Mutating a minibinder against a Lentzea single-stranded DNA-binding protein

The binder covers a surface made of strands on its target, the single-stranded DNA-binding protein from Lentzea. Much of this patch is hydrophobic, with polar and charged residues alongside. The 79-residue minibinder lays its second helix on the patch and pairs its third strand with a target strand. The structures and changes in binding described here are computed predictions, not measurements.

Target sequence: MITVVGSVASEITYKHGEDGKTNAYFRLSSTERRYNTSIGDWEDGETLWLGISCWRKLADSVKTTLSKGDPVIVQGKLRMRHYEKDDQKRTAFNLDALHVGLDLSRVQSLGAAPVVEPRVGEDLAEEPIPF

Starting binder: SLVRDRFFRRIKEFVRNSPYGENYRPELREDGGTFIATLIVRGVSRREANSAILRLMFAIADFVAEHSLYVDFELEFEN

This is the structural model for those sequences.
């Protein structure tokens, strides 16, 4: 099994197949960070794009829980499949997901600005009580 | 087959030129018209091995498209 960390990069496609099997599909983007010794700082590397397929109960949960932009961790089976579109040969990069989770280290807070700012002269920080 | 042998050669060249390449032993098998590309890993963390197999996937993408292949990837950890 392979683990990929990234973000939901498309709308969630959800379908109920003729055999009763549910499927959810979305694209995942993952951008690697690497240290650039030439500039002494971190920079973004190449972006990985994967198709994420989810089935049955996982698909249902993904449909109801995830939205485009959500940070995710996905674990599953990594596959490459050729296909043709517009008479051009292409390769699909797919991960058949077994586990999908929100990446809590990167969940964006709603209303991220501070709720209250100090007023001049009113909101002085108290010193710790000495014990 | 000639395609299989060239594909495996391409995989071996990638591994040889990779960071920690000595810690990976590539294997290739066929199952029902799908290639199974396995990296057998020794002495490398799961995180590093996971990154390596993703890089392998991108490194062979042109060959896979050119020869219309289906490929599944596996990691196996020894010790």
């Amino acid at each position: 099994m392979i683990t990929v960390v990234g973000s939901v990069a498309s709308e969630i496609t959800y379908k109920h197949g003729e055999d009763g099997k549910t499927n959810a599909y979305f694209r995942l983007s993952s951008t690697e960070r690497r240290y650039n010794t030439s500039i002494g700082d971190w920079e973004d590397g190449e972006t990985l794009w994967l198709g994420i397929s989810c089935w049955r109960k996982l698909a249902d949960s993904v449909k109801t829980t995830l939205s485009k932009g959500d940070p995710v961790i996905v674990q599953g089976k990594l596959r490459m499949r050729h296909y043709e579109k517009d008479d051009q040969k292409r390769t699909a990069f797919n991960l058949d997901a077994l586990h999908v989770g929100l990446d809590l280290s990167r969940v964006q807070s709603l209303g991220a600005a501070p709720v209250v700012e100090p007023r001049v002269g009113e909101d002085l920080a108290e010193e710790p009580i000495p014990f | 087959s000639l395609v299989r042998d060239r594909f495996f050669r391409r995989i071996k060249e990638f591994v040889r030129n990779s960071p920690y390449g000595e810690n990976y032993r590539p294997e290739l098998r066929e199952d029902g018209g799908t290639f199974i590309a396995t990296l057998i890993v020794r002495g490398v963390s799961r995180r590093e091995a996971n990154s390596a197999i993703l890089r392998l996937m991108f490194a062979i993408a042109d060959f896979v498209a050119e020869h219309s292949l289906y490929v599944d990837f596996e990691l196996e950890f020894e010790n």

Each mutant is made from, and compared with, the template, meaning the best design so far. Mutations are always in the binder, and target residues are marked as such.

1. Q: The backbone of E66, at the end of the second helix, hydrogen-bonds to target K89. What does E66Q do? A: Predicted binding is about the same, and the template stays. Q66 only grazes K89, suggesting that neither the bond nor the negative charge matters much.

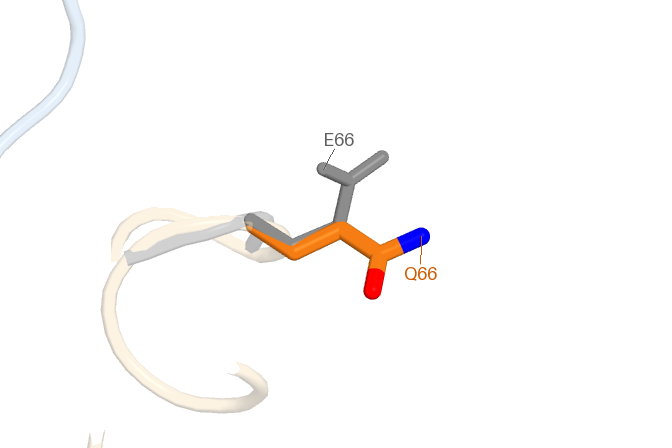
E66Q, with the old side chain gray and the new one orange; target residues, blue in close-ups, are too distant to be drawn here. Here and below, any dashes link polar atoms that lie close in one sampled model; only those that persist from model to model count as bonds in the text.

2. Q: What if the same glutamate, with its bond to target K89, undergoes E66P? A: This is predicted to boost binding, and P66 enters the template. Proline makes no lasting target contact, while binder L54 and F58 gain contact with target L50 and binder M57 and I60 lose some packing. The effect may be indirect, through how the helix sits.

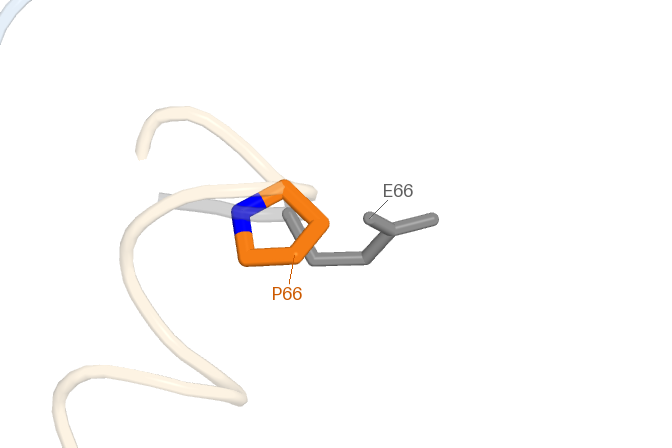
E66P, with the old binder laid onto the new pose and no target residue near enough to draw.

3. Q: In the helix, S51 hydrogen-bonds to target E32, F58 touches target L48, L50 and F93, and A61 also meets F93. In the strand, F73 lies against target L78 and M80. How does the mutant S51R, F58M, A61G, F73L fare? A: It brings a predicted gain, and all four mutations join the template. R51 forms a salt bridge with target E32 and hydrogen bonds with target S30 and E46. M58 contacts target L48, W49 and F93, the G61 backbone bonds to target T91, and L73 preserves the strand contacts. Binder R55 also gains a salt bridge to target E46. Arginine plausibly suits this acidic patch, though no mutation can be credited alone.

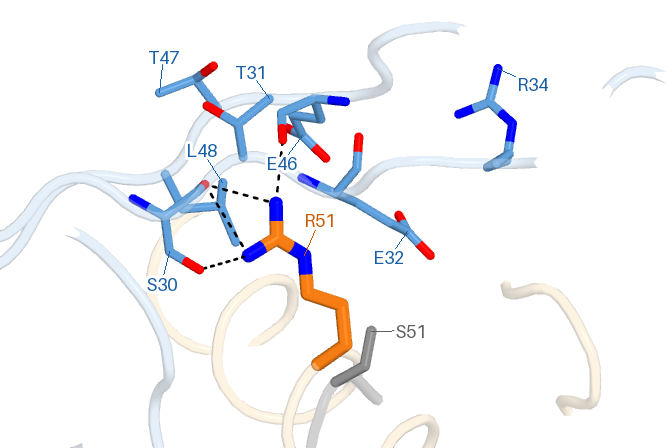
S51R beside target S30, E32, E46, L48 and their neighbors.

4. Q: Loop residue S68 rests against target H82 and hydrogen-bonds to both it and target K89. What follows from S68E? A: Binding is predicted to diminish. E68 forms a salt bridge with K89 but loses H82, so the small serine's fit may be worth more than the charge pair.

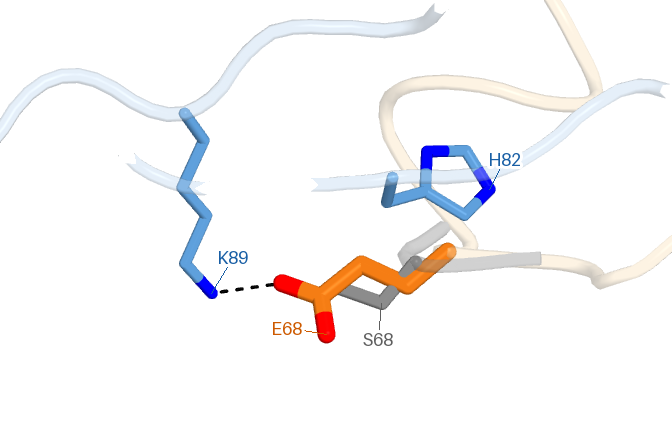
S68E with target H82 and K89.

5. Q: N50 bonds to the backbone of target T3, and L54 nestles among target V4, L48 and L78. V64 touches target M80 and T91, and Y70 target R81 and H82. What comes of N50T, L54M, V64N and Y70Q? A: A large predicted loss. T50 lacks the backbone bond, M54 trades target L78 for L50, and N64 and Q70 hydrogen-bond to target H82 and R81, respectively. The new polar contacts apparently cannot replace the lost bond and packing.

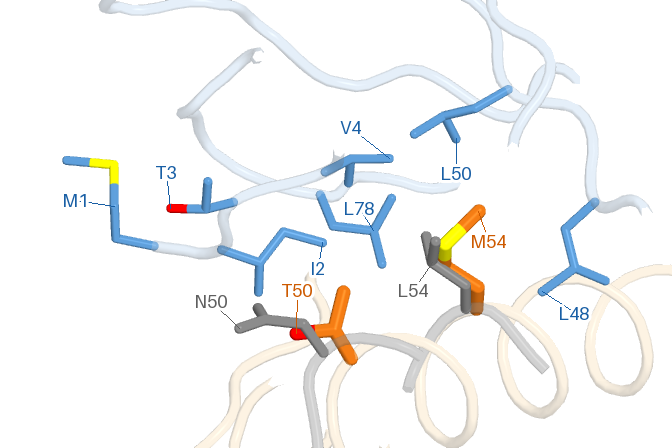
L54M and N50T near target I2, T3, V4, L48, L50 and L78.

6. Q: N50 bonds to target T3, R51 to target S30, E32 and E46, A65 to target T91, and L73 to target L78. What happens with N50I, R51M, A65L and L73E? A: Predicted binding diminishes sharply. The mutant cannot be placed reliably on the target, perhaps because it removes two polar anchors and puts a charge against hydrophobic residues.

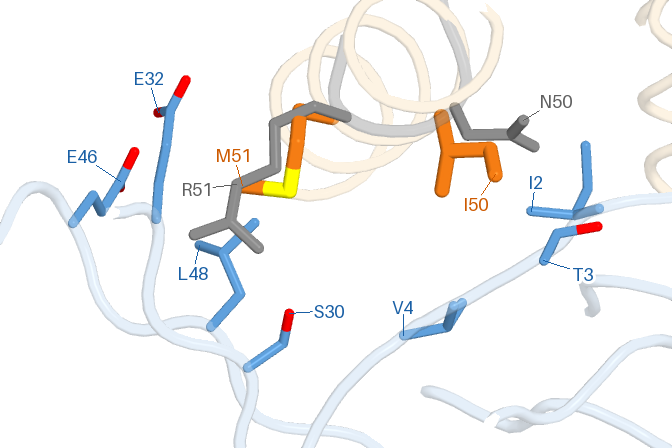
R51M and N50I laid onto the template's pose, near target T3, S30, E32 and E46.

7. Q: E48 sits near the like-charged target E32, and G61 bonds to target T91. Strand residues L69 and V71 pair with the backbones of target H82 and M80. What is the effect of E48L, G61S, L69E and V71P? A: The predicted loss is large, and no dependable bound arrangement emerges. Proline lacks the amide hydrogen used in strand pairing, making V71P one suspect among the four.

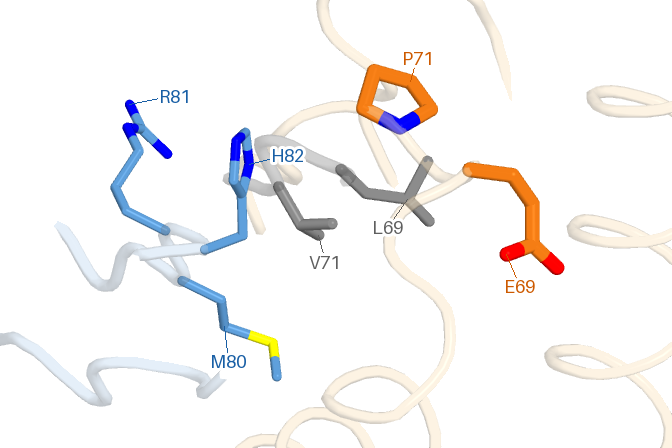
V71P and L69E laid onto the template's pose, beside target M80, R81 and H82.

8. Q: R51 pairs with target E32, P66 skims target K89, D72 forms salt bridges with target R79 and R81, and L75 touches target I2. What do R51L, P66D, D72I and L75Y do? A: They are predicted to diminish binding greatly. The binder's placement becomes uncertain, possibly because salt bridges are removed from both helix and strand.

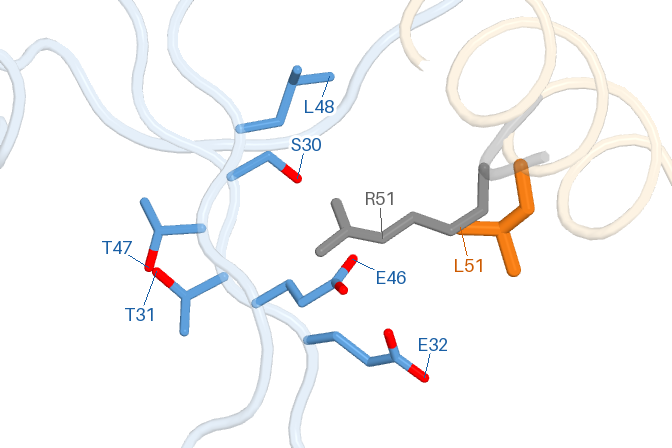
R51L with target S30, E32, E46, L48 and their neighbors.

9. Q: Helix residue R47 has no persistent target contact. Does R47Y matter? A: Yes, it gives a predicted loss. Y47 brushes target E32 and R33, while binder R51 loses its salt bridge to target E32 and its bond to the target S30 backbone. The ring may disturb R51, one helical turn away.

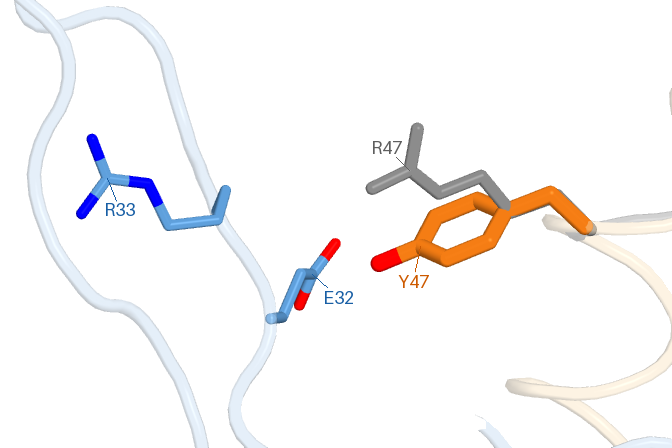
R47Y near target E32 and R33.

10. Q: N50 and R51 bond to target T3 and E32, respectively, M57 lies on target L78, M80 and F93, and S68 holds target H82 and K89. How do N50I, R51Q, M57Y and S68L turn out? A: A large loss is predicted, with no trustworthy model of the complex. Lost polar contacts and crowding by tyrosine could both contribute.

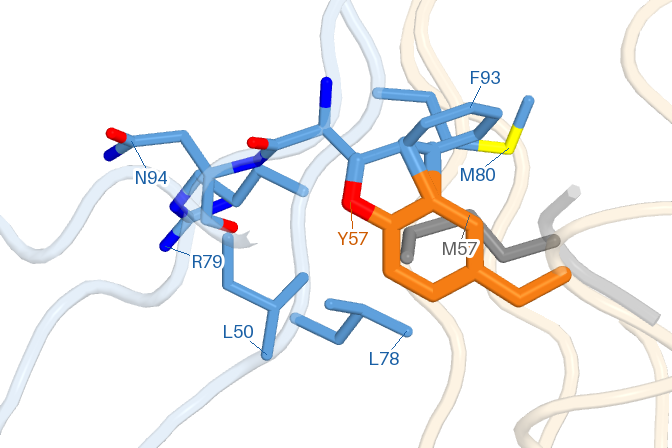
M57Y among target residues including L50, L78, M80 and F93.

11. Q: E48 lies near target E32, R55 forms salt bridges with target E32 and E46, L69 pairs with target H82, and L73 contacts target L78 and M80. What results from E48M, R55K, L69Q and L73Y? A: The set is predicted to diminish binding. K55 retains only the E32 bridge and approaches the positive target R34. Q69 loses its backbone pairing, and binder Y73, I60 and V64 lose contact with target M80. These costs probably outweigh any relief of repulsion at position 48.

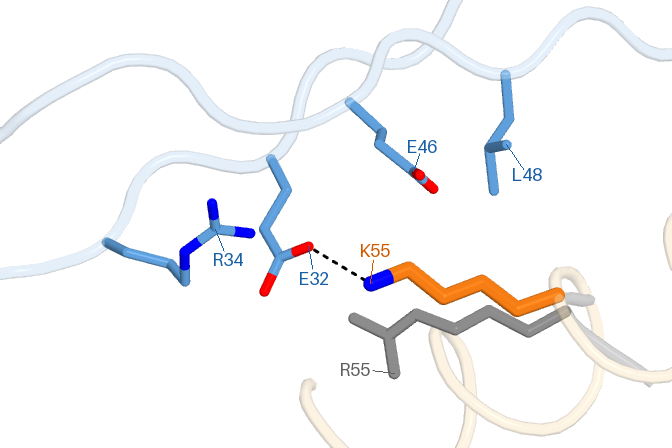
R55K with target E32, R34, E46 and L48.

12. Q: N50 and R51 bond to target T3 and E32, while M57 and M58 together cover target L48, W49, L78, M80 and F93. What about N50M, R51N, M57H and M58W? A: Predicted binding diminishes steeply, and the binder has no well-defined position. The two rings may fit less readily than flexible methionines, although the polar anchors change too.

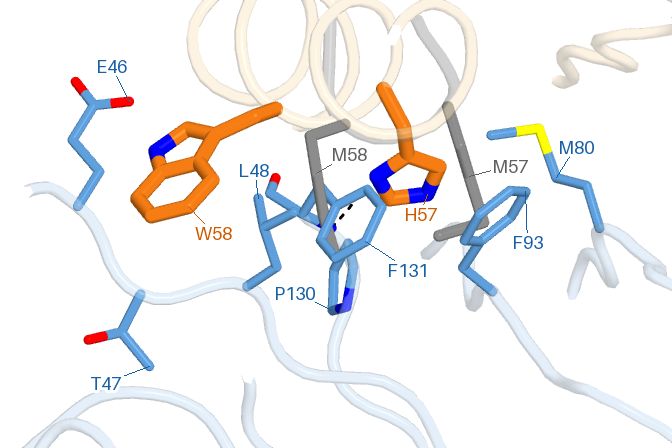
M57H and M58W with target residues including L48, M80 and F93.

13. Q: Strand residue Y70 leans on target R81 and H82. What does Y70E change? A: Predicted binding is essentially unchanged, so the template keeps tyrosine. E70 makes only glancing contact with target M80 and H82, and a few helix contacts lapse. The ring appears dispensable.

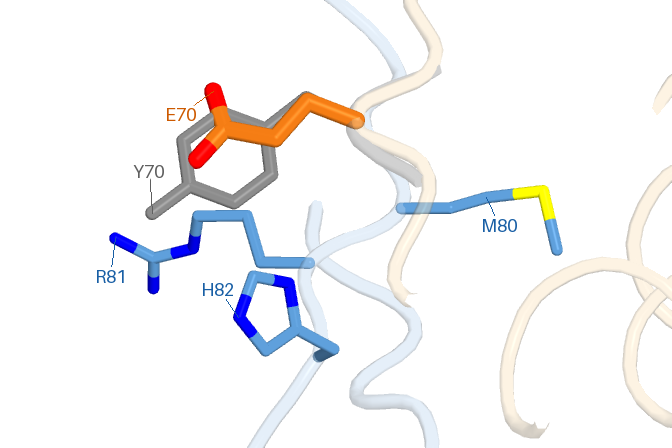
Y70E beside target M80, R81 and H82.

14. Q: N50 bonds to target T3, V64 touches target M80 and T91, and L69 and V71 pair with target H82 and M80. Where do N50R, V64L, L69N and V71Y lead? A: To a large predicted loss. No reliable complex is available to explain it, though three bulkier side chains might crowd the interface.

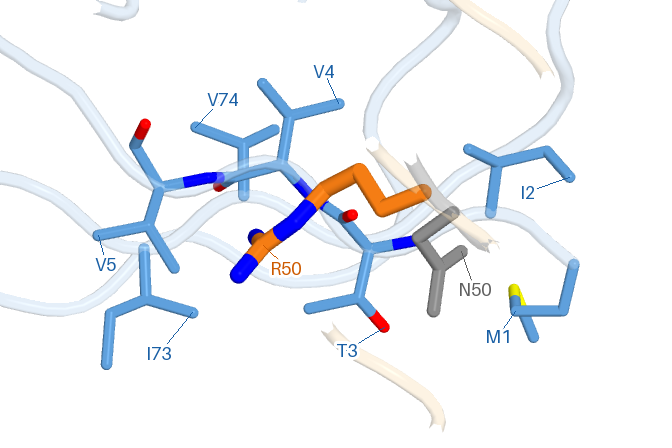
N50R laid onto the template's pose, near target residues including I2, T3 and V4.

15. Q: L54 sits among target V4, L48 and L78. What does L54S do alone? A: It is predicted to diminish binding greatly, leaving no convincing bound position. Small, polar serine presumably cannot fill the hydrophobic space that leucine occupies.

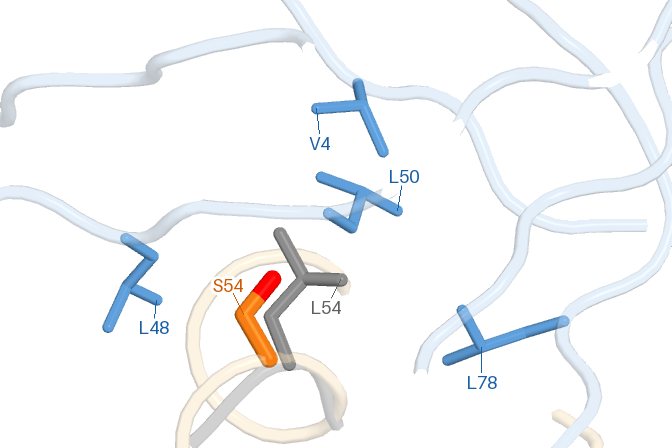
L54S laid onto the template's pose, with target V4, L48, L50 and L78.

16. Q: R25, in the first strand, has no stable target contact, and E74 grazes target I2. I53 touches target I2 and L78, and L54 target V4, L48 and L78. How do R25E, I53L, L54F and E74D fare? A: The outcome is a predicted loss. E25 still has no steady partner, L53 keeps both contacts, and D74 bonds to the target M1 backbone. F54 retains only target L48, and binder N50 and R51 each lose some contact. A poorly fitting ring is a plausible cause, but is not tested alone.

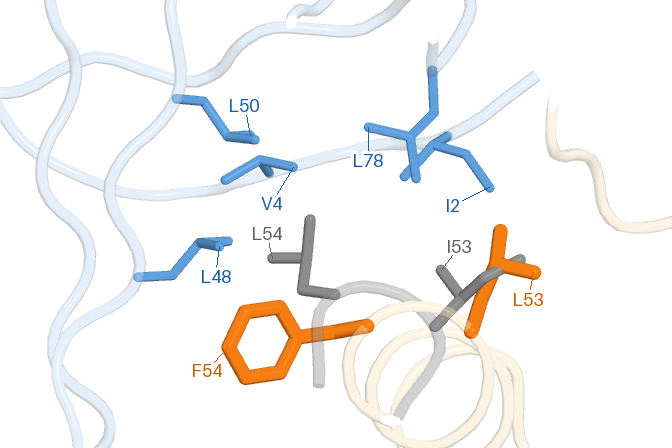
L54F and I53L with target I2, V4, L48, L50 and L78.

The best design overall is mutant 3, which carries S51R, F58M, A61G, E66P and F73L. Its predicted gain over the start is large, and its interface is modelled with confidence.

Final binder: SLVRDRFFRRIKEFVRNSPYGENYRPELREDGGTFIATLIVRGVSRREANRAILRLMMAIGDFVAPHSLYVDLELEFEN

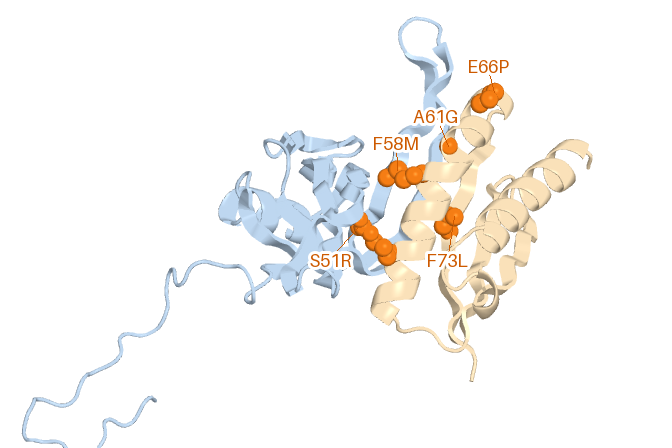
The final complex, with the target pale blue, the binder pale orange and side chains that differ from the start as orange spheres.

The predictions favor a helix with aliphatic side chains, I53, L54, M57 and M58, over target I2, V4, L48, L78, M80 and F93. The clearest case is binder L54, where serine alone brings a large predicted loss. Beside this core, they favor binder N50 bonding to the target T3 backbone and arginines at 51 and 55 facing target E32 and E46, although that evidence comes mostly from combined mutations. Proline is preferred at binder position 66, and a small polar serine at 68.

Along the binder's strand, the favored design pairs L69, V71 and L73 with the target backbone and sets acidic D72 against target R79 and R81, while position 70 tolerates glutamate. The predictions argue against a small polar residue at binder position 54, tyrosine at 47 and glutamate at 68. More tentatively, they discourage new rings in the hydrophobic core, a charge at 73 and proline in the pairing strand.